Serine acetyltransferase catalyses the first step in making cysteine from serine, and the target here was a sequence from the Flavobacteriaceae enzyme, possibly a single domain of it.

Target sequence: MKKLKFYLKHYLMNSHLKRFEKIVLANHPEVVEDVQITYGLRGCDERKTNFSERFKHLMKYYPEFVYVFQWRTGLLKSSRLKSLFKYTDYQCKIFKSTKIEGGMACYHPYASVINAKNIGRNFEFRNSITIGNKSNDNRLIPTIGDNVKIGANACIIGDIKIGNNVIIGAGSIVVRDVPNNVVVAGNPARVIKALE

The site lay mainly along the target's N-terminal helical stretch, where L4, F6, Y7, L8, Y11 and L12 sat among lysines and polar residues such as N14, H16 and R19. R80, L81 and L84, from a helix further along the chain, completed it.

The binder was a helical miniprotein of 85 residues that began as: GKRTPAERQQLLADNDRYDDEFIRLNGLSEEEFDDFAYDFLVQQQKLPEDDDTIDISGLSERQQRIFVGFVQYLRENGHLEKIMQ

The two are predicted to dock like this:
């Protein structure tokens, strides 16, 4: 009984994943980059170099990736599909107006709110972050570069520019521009280390 | 639990082979078999987690025939024992 349920569940997942893969390869190049980044970050078996195997593995076993996939593609269109892939919304809101390049990854992104003009490649974030406007004016929202990692409970507020290769420490309050290749932390956040 | 890599690879290969053959031999569409599989899984979720019985009473008459036919196909071709182990 338990094994037959497992069989039919995986039949359904595999059937849909074949279709999703075709759509991703044709229409969603950002998801391809998301797969590569998340697969590596999760320490998955790197001997599986095939995109198809990596994509299927993440969709079956990594709810944070399923969340990113759904935000990018909207392909989990029914309650049946959401239940099948165990979609979790995490009470996380990434504004649809926020443009995020490929390679997005998140960890337990519960209660995060993300509203920015642009976010570059390889964006990584955790729970309870706020990226948002200043003075309730949606013209005053951040621009974020490539390879930015945001620790839990950080806030990034206003019409500010975050550079490339930046680590924002947990609990930081970022209200001023951040240059490239640094770690910032604190309230208000300040540069605490240069990256090389 | 998580299956070994070899066990998972064999199960995935067997799934593709068994499903396609059964669907073809019985004149089903993939959509019809998918609908059956979804409704079967929903029906099983209504049972207590520790209940090992199979309850298909919530399926349509046609879907019940699909289930019985599929189990019979698996049994007749020696596949049922592999799945149930």
């Amino acid at each position: 009984m338990k094994k037959l349920k497992f069989y039919l569940k995986h039949y359904l997942m595999n059937s849909h994943l074949k279709r999703f893969e075709k759509i991703v390869l044709a229409n969603h190049p950002e998801v391809v980059e998301d797969v590569q980044i998340t697969y590596g970050l999760r320490g998955c078996d790197e001997r599986k170099t095939n995109f198809s195997e990596r994509f299927k593995h993440l969709m079956k076993y990594y709810p944070e990736f399923v969340y990113v996939f759904q935000w990018r593609t909207g392909l989990l269109k029914s309650s049946r599909l959401k239940s099948l892939f165990k979609y979790t919304d995490y009470q996380c809101k990434i504004f649809k107006s926020t443009k995020i390049e490929g390679g997005m990854a998140c960890y337990h992104p519960y209660a995060s709110v993300i509203n920015a003009k642009n976010i570059g490649r390889n964006f990584e974030f955790r729970n309870s972050i706020t990226i948002g406007n200043k003075s309730n004016d949606n013209r005053l929202i951040p621009t974020i570069g490539d390879n930015v990692k945001i620790g839990a409970n950080a806030c990034i507020i206003g019409d500010i520019k975050i550079g490339n290769n930046v680590i924002i420490g947990a609990g930081s309050i970022v209200v001023r521009d951040v240059p490239n290749n640094v770690v910032v932390a604190g309230n208000p956040a300040r540069v605490i280390k240069a990256l090389e | 639990g998580k299956r070994t890599p070899a066990e998972r690879q064999q199960l995935l290969a067997d799934n593709d082979r068994y499903d396609d053959e059964f669907i073809r031999l019985n004149g089903l569409s993939e959509e019809e078999f998918d609908d059956f599989a979804y409704d079967f899984l929903v029906q099983q979720q209504k049972l207590p987690e520790d209940d090992d019985t199979i309850d298909i009473s919530g399926l349509s008459e046609r879907q019940q025939r699909i289930f019985v036919g599929f189990v019979q196909y698996l049994r007749e071709n020696g596949h049922l024992e592999k799945i149930m182990q």

Each trial made one or more substitutions in the parent sequence, meaning the best design up to that point. All structures and binding effects described here were computed, and experiments would be needed to confirm them.

Trial 1 made N15H in helix 1 of the binder, and predicted binding was essentially unchanged. Neither the starting design nor the variant could be placed reliably on the target, so there were no trustworthy contacts by which to compare the amide with the imidazole. N15 was kept.

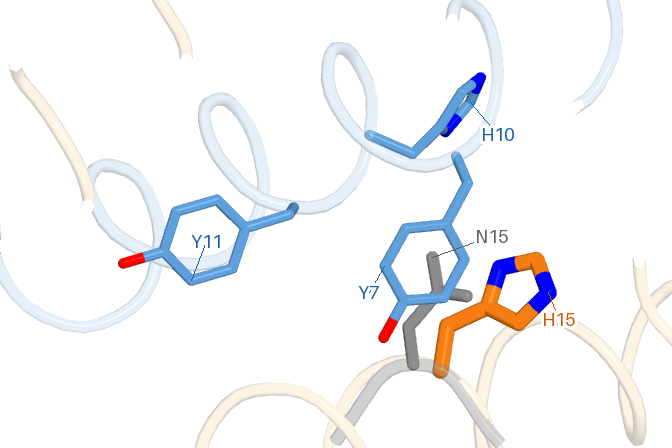
Binder substitution N15H with target Y7, H10 and Y11, showing the old side chain in gray, the new one in orange and target residues in blue. Dashes in these pictures mark polar contacts in a single prediction; the discussion ignores those that don't recur across predictions.

In trial 2, D19Q, also in helix 1, had a neutral predicted effect. It removed a negative charge while keeping the position polar, and the binding mode stayed uncertain. Losing that charge was apparently not enough on its own, and the parent sequence stood.

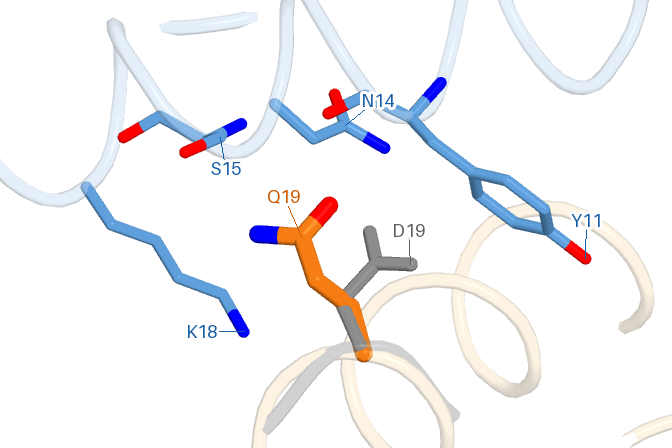
D19Q near target Y11, N14, S15 and K18, with the old binder laid onto the new pose.

Trial 3, F36K in helix 2, gave a poorer predicted binder. An aromatic side chain became a flexible, charged one, which may have cost nonpolar packing within the binder or against the target. Without a dependable model of the complex, those possibilities could not be separated.

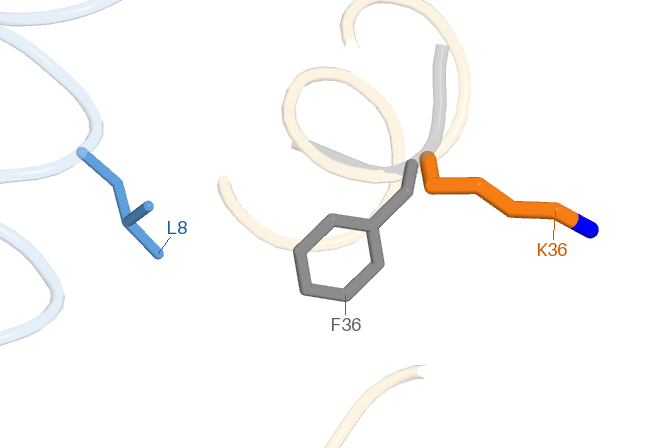
F36K beside target L8.

Trial 4 combined L11V/N15F/A37W, and predicted binding was weaker. It put a smaller, branched side chain and a phenyl ring on helix 1, and a bulky indole on helix 2. The added aromatic surface did not settle the binder onto the target, and no single substitution could be blamed.

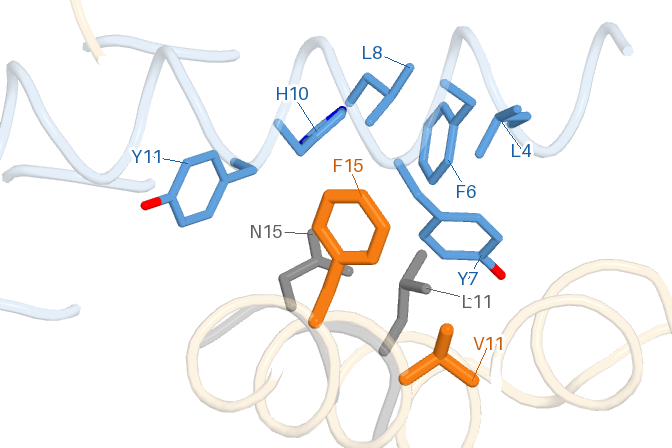
N15F and L11V with target L4, F6, Y7, L8, H10 and Y11.

For Y38D/I54W/Q85W, in trial 5, the predicted effect was negative. Helix 2 exchanged a tyrosine for a short carboxylate, while a loop position and the C-terminal residue became tryptophans. The binder's placement was again too uncertain to offer an explanation, and the starting design remained the parent sequence.

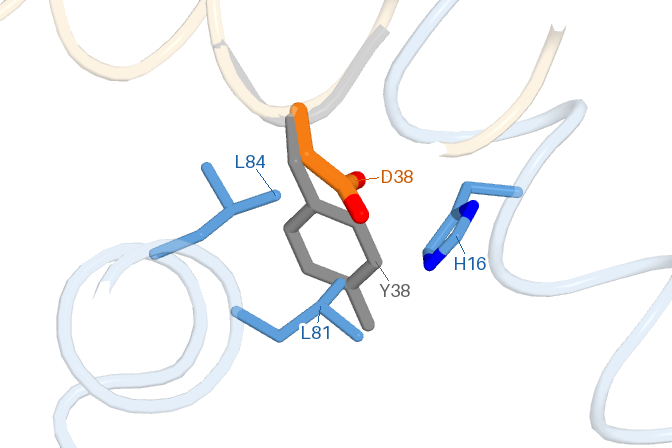
Y38D near target H16, L81 and L84, with the old binder laid onto the new pose.

Trial 6 introduced L12K/D19V/V42E and produced a far better predicted binder. The complex now had a well-defined arrangement. V19, on helix 1, rested against target Y7 and Y11, and E42, on helix 2, formed a salt bridge with target R80. The binder's K12 made no consistent contact with the target.

Valine offers tyrosine rings a nonpolar surface without the cost of stripping water from an aspartate, and glutamate complements arginine in both charge and hydrogen bonding. The neutral result for D19Q would fit a need for nonpolar character at position 19, beyond simple loss of charge. Still, the three substitutions came together, so the credit belonged to the set, and all were carried into the new parent sequence.

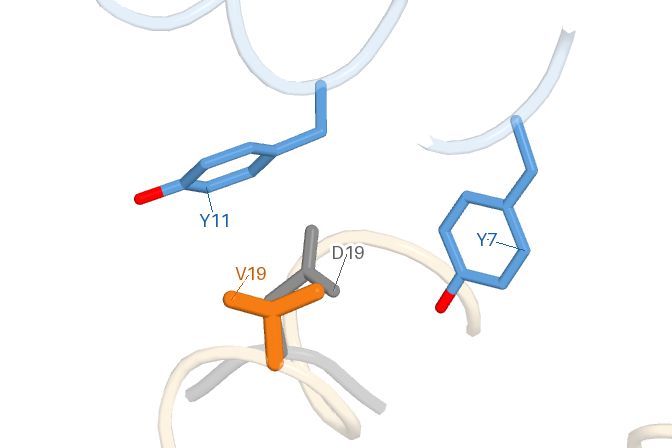
D19V with target Y7 and Y11.

With V19G/F33I/V71Y in trial 7, predicted binding was weaker. G19 made a backbone hydrogen bond to target Y7 but lacked the valine's packing against Y7 and Y11. On helix 2, F33 had lain against target L8 and Y11, whereas I33 only grazed Y11. On helix 3, Y71 reached target M1 and L4, where the valine had just brushed L4.

Elsewhere, binder D16 and D20 gained hydrogen bonds to target N14 and Y11, respectively, while binder D34 lost its hold on Y11 and D35 its salt bridge to target R80. Thinner packing around Y11, together with glycine's tendency to destabilize helices, plausibly outweighed the gains, although no substitution was tested alone.

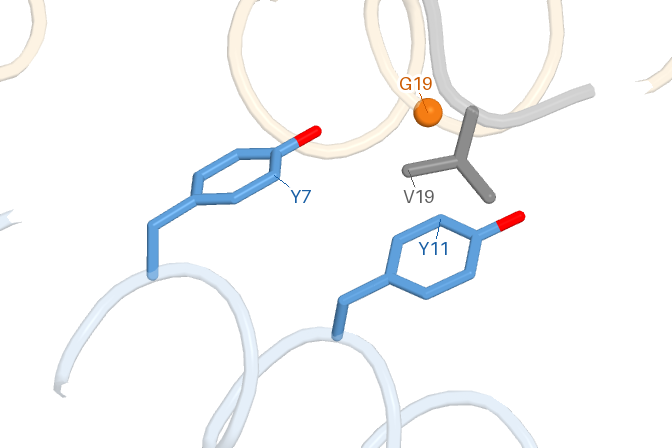
V19G with target Y7 and Y11.

Trial 8, V19A/A37Y/F40E, had a strongly negative predicted effect. In the parent sequence, V19 had touched target Y7 and Y11, A37 had met target L12, and F40 had covered target K5 and L8. The variant no longer had a reliable position on the target. Alanine may have been too small, tyrosine too large for a close helix contact, or glutamate ill suited to facing a leucine, and any combination of these could have been responsible.

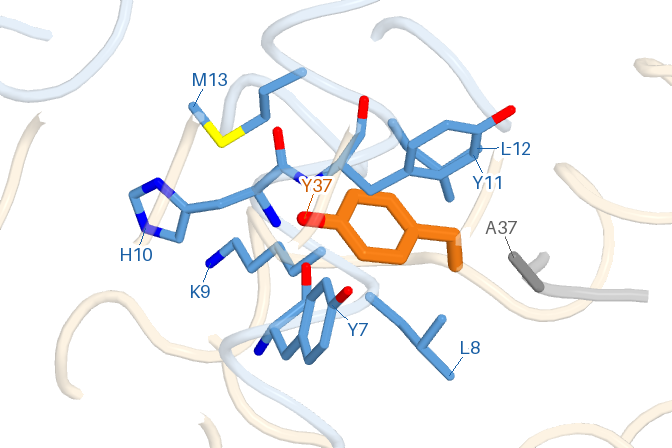
A37Y with target residues Y7 through M13, the variant laid onto the earlier design's pose.

Y38M alone, in trial 9, made a poorer predicted binder. From helix 2, Y38 had packed against target L12, R80 and L84 and hydrogen-bonded to target H16. Methionine kept the same packing partners but lost the hydrogen bond. Binder D34 also let go of target Y11, and binder F36 of target L8. The result suggested that a flexible nonpolar chain could not fully replace the rigid ring and its hydroxyl.

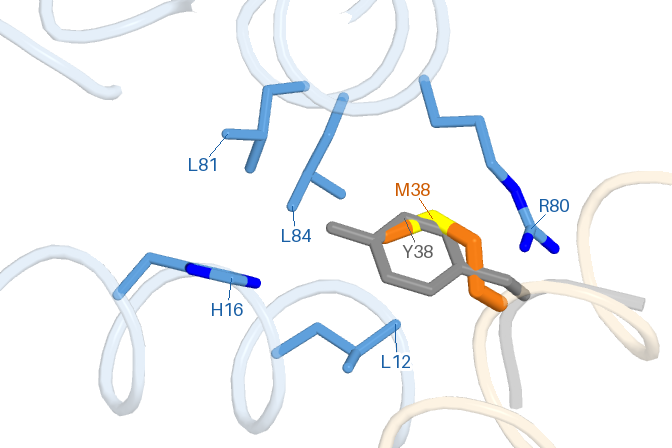
Y38M among target L12, H16, R80, L81 and L84.

Trial 10 tested Y38L, and predicted binding was weaker than for the parent sequence. Leucine likewise reached target L12, R80 and L84 without bonding to H16, and the same D34 and F36 contacts disappeared. This time binder D34 picked up a hydrogen bond to H16, and binder loop residues T53 and I54 engaged target K5, yet these did not compensate. The likeliest reading of both trials was that tyrosine suited this spot by supplying packing and a hydrogen bond from one side chain. Y38 stayed.

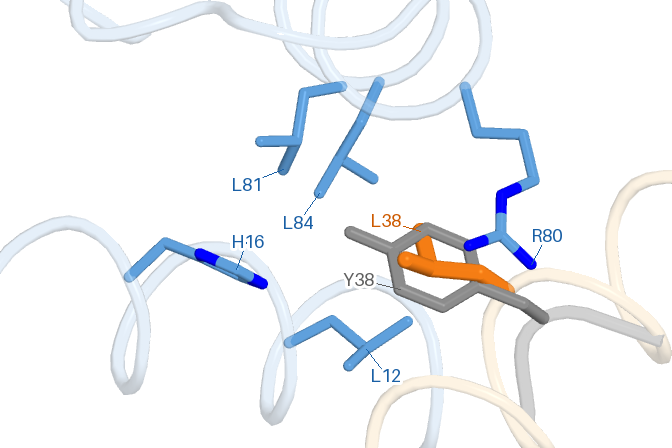
Y38L among target L12, H16, R80, L81 and L84.

In trial 11, G1S left predicted binding about where it was. Neither glycine nor serine at the binder's N-terminus made lasting contact with the target. The salt bridge from binder D35 to target R80 dropped out with no evident penalty, hinting that it contributed little. The substitution was not kept.

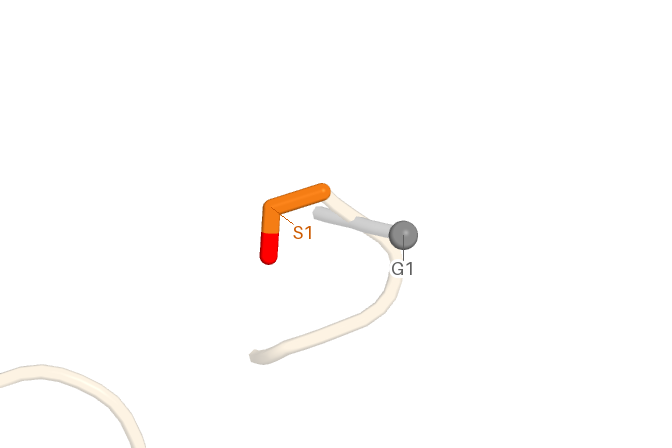
G1S, with no target residue close enough to be drawn.

Trial 12 made Q44E/D52L/H79R, and the predicted effect was negative. On helix 2, E44 kept the glutamine's packing against target K5 and added a backbone hydrogen bond to it. In the loop, L52 gave up the aspartate's glancing contact with target M1 and K2, and on helix 4, R79 lost the histidine's contact with target Y7. Binder N15 also stopped packing against Y7, and binder D16 lost a salt bridge to target K18. Placing an arginine near so basic a helix might have been unfavorable, but its effect could not be separated from the others.

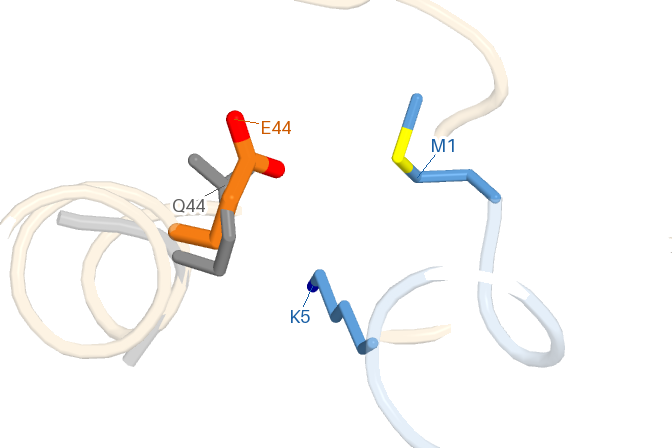
Q44E with target M1 and K5.

H79L, in trial 13, was neither a better nor a poorer predicted binder. Leucine lost the histidine's contact with target Y7, and the bridge from binder D35 to target R80 again vanished. The H79 contact therefore seemed dispensable, and its loss alone was unlikely to explain trial 12. The parent sequence retained H79.

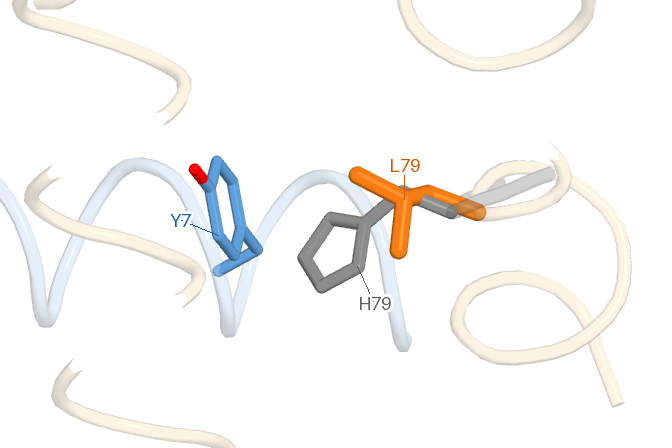
H79L with target Y7.

Trial 14 introduced N15W, and predicted binding became weaker. N15 had lain against target Y7 and shared a backbone hydrogen bond with it. Tryptophan spread across target L4, Y7 and L8 and hydrogen-bonded to the Y7 backbone, while binder L11 also reached Y7.

The costs appeared elsewhere. Binder D16 and D35 lost their salt bridges to target K18 and R80, D34 stopped packing against target Y11, and binder R3 came close to the like charge of target K3. The large indole may have shifted the binder enough to cancel its local gains. That would fit the neutral result with the smaller histidine and the weaker one with the set containing N15F, though both came from a different parent sequence.

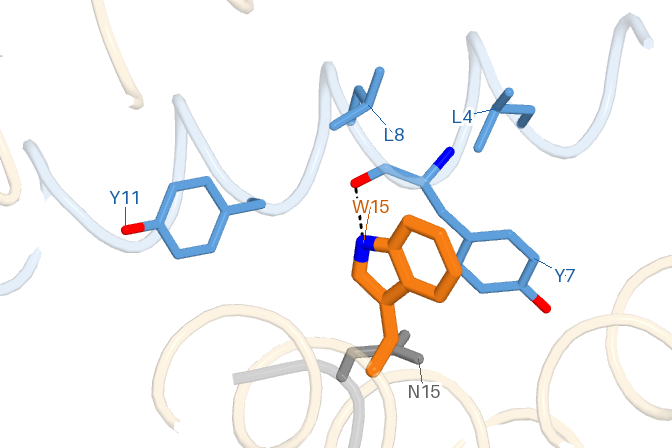
N15W with target L4, Y7, L8 and Y11.

Trial 15, A37V in helix 2, yielded a better predicted binder. Alanine had touched only target L12, whereas valine contacted both L8 and L12. Its extra methyl groups probably filled space beside these leucines, improving the nonpolar fit. The gain came despite the loss of binder D34 packing against target Y11, F36 against target L8, and the D35 bridge to target R80. The much larger tryptophan and tyrosine had appeared here only in unfavorable combinations, consistent with limited room but not proof of it. V37 joined the parent sequence.

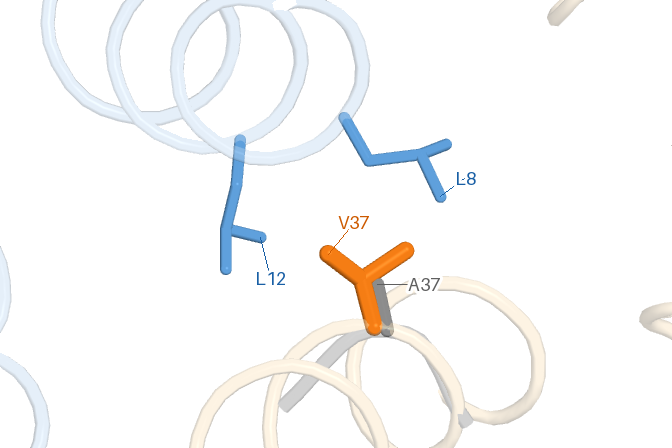
A37V with target L8 and L12.

In trial 16, the predicted effect of F70L, in helix 3, was positive. Phenylalanine had packed against target Y7 and L8, while leucine only skimmed L8, so the local contacts did not explain the improvement. On helix 1, however, binder L11 now met target Y7, and binder K12 lay against target F6 and H10. Binder N15 lost a backbone hydrogen bond to Y7, and D34 its hydrogen bond to target Y11. Perhaps the smaller side chain let helix 1 settle more favorably along the target. L70 was carried forward.

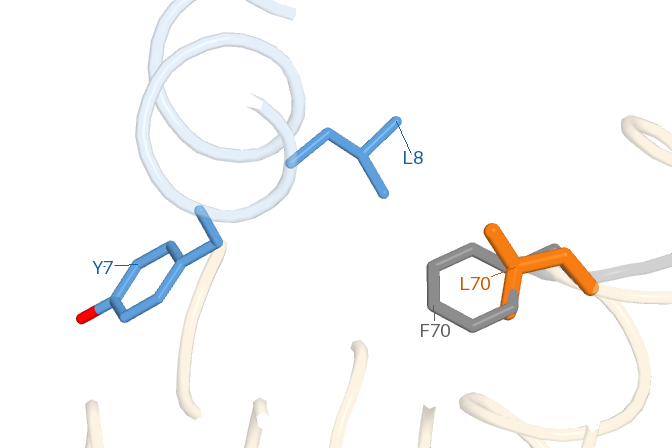
F70L with target Y7 and L8.

The best design overall was the product of trial 16, carrying L12K/D19V/A37V/V42E/F70L. It was a far better predicted binder than the starting design, with a confidently modelled interface.

Final sequence: GKRTPAERQQLKADNDRYVDEFIRLNGLSEEEFDDFVYDFLEQQQKLPEDDDTIDISGLSERQQRIFVGLVQYLRENGHLEKIMQ

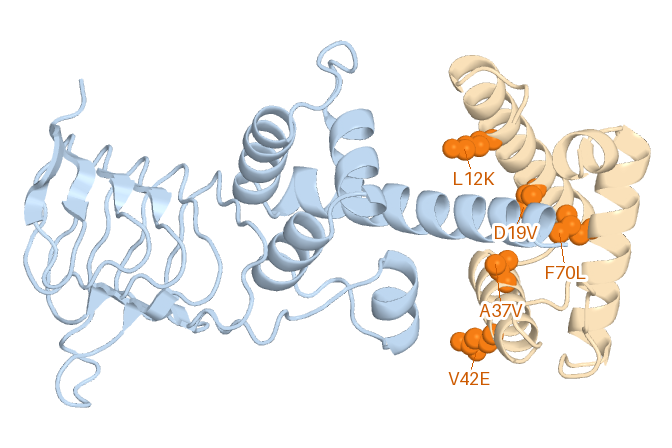
The whole final complex, with the target in pale blue, the binder in pale orange and the side chains that differ from the start as orange spheres.

The predictions favored a binder whose first two helices covered the tyrosines and leucines of the target's N-terminal helix. Binder V19, I23 and F33 gathered around target Y11, V37 met target L8 and L12, and F40 added cover on L8. Binder L11, N15 and I83 contacted target Y7, and F67 and I83 reached target L4. Compact nonpolar side chains were preferred at position 37 and, on evidence from combined substitutions, at 19. Position 38 did best with tyrosine, which packed against target L12, R80 and L84 while bonding to H16, and position 70 did better with leucine than with phenylalanine.

Around that core, the favored design matched the target's basic and polar groups with acids. Binder D39 and E42 paired with target R80, E30 and D34 paired with target R19, and D16 and D20 hydrogen-bonded to target N14 and Y11. Not every such contact appeared to matter, since the D35 salt bridge could be lost without predicted harm.

The predictions argued against tryptophan at binder position 15, methionine or leucine at 38 and, in the starting design, lysine at 36. Less directly, they discouraged shrinking V19 or F33, putting a large aromatic at 37 or placing a charge at 40. Overall, they favored side chains sized to fit the target helix over those that simply touched more of it.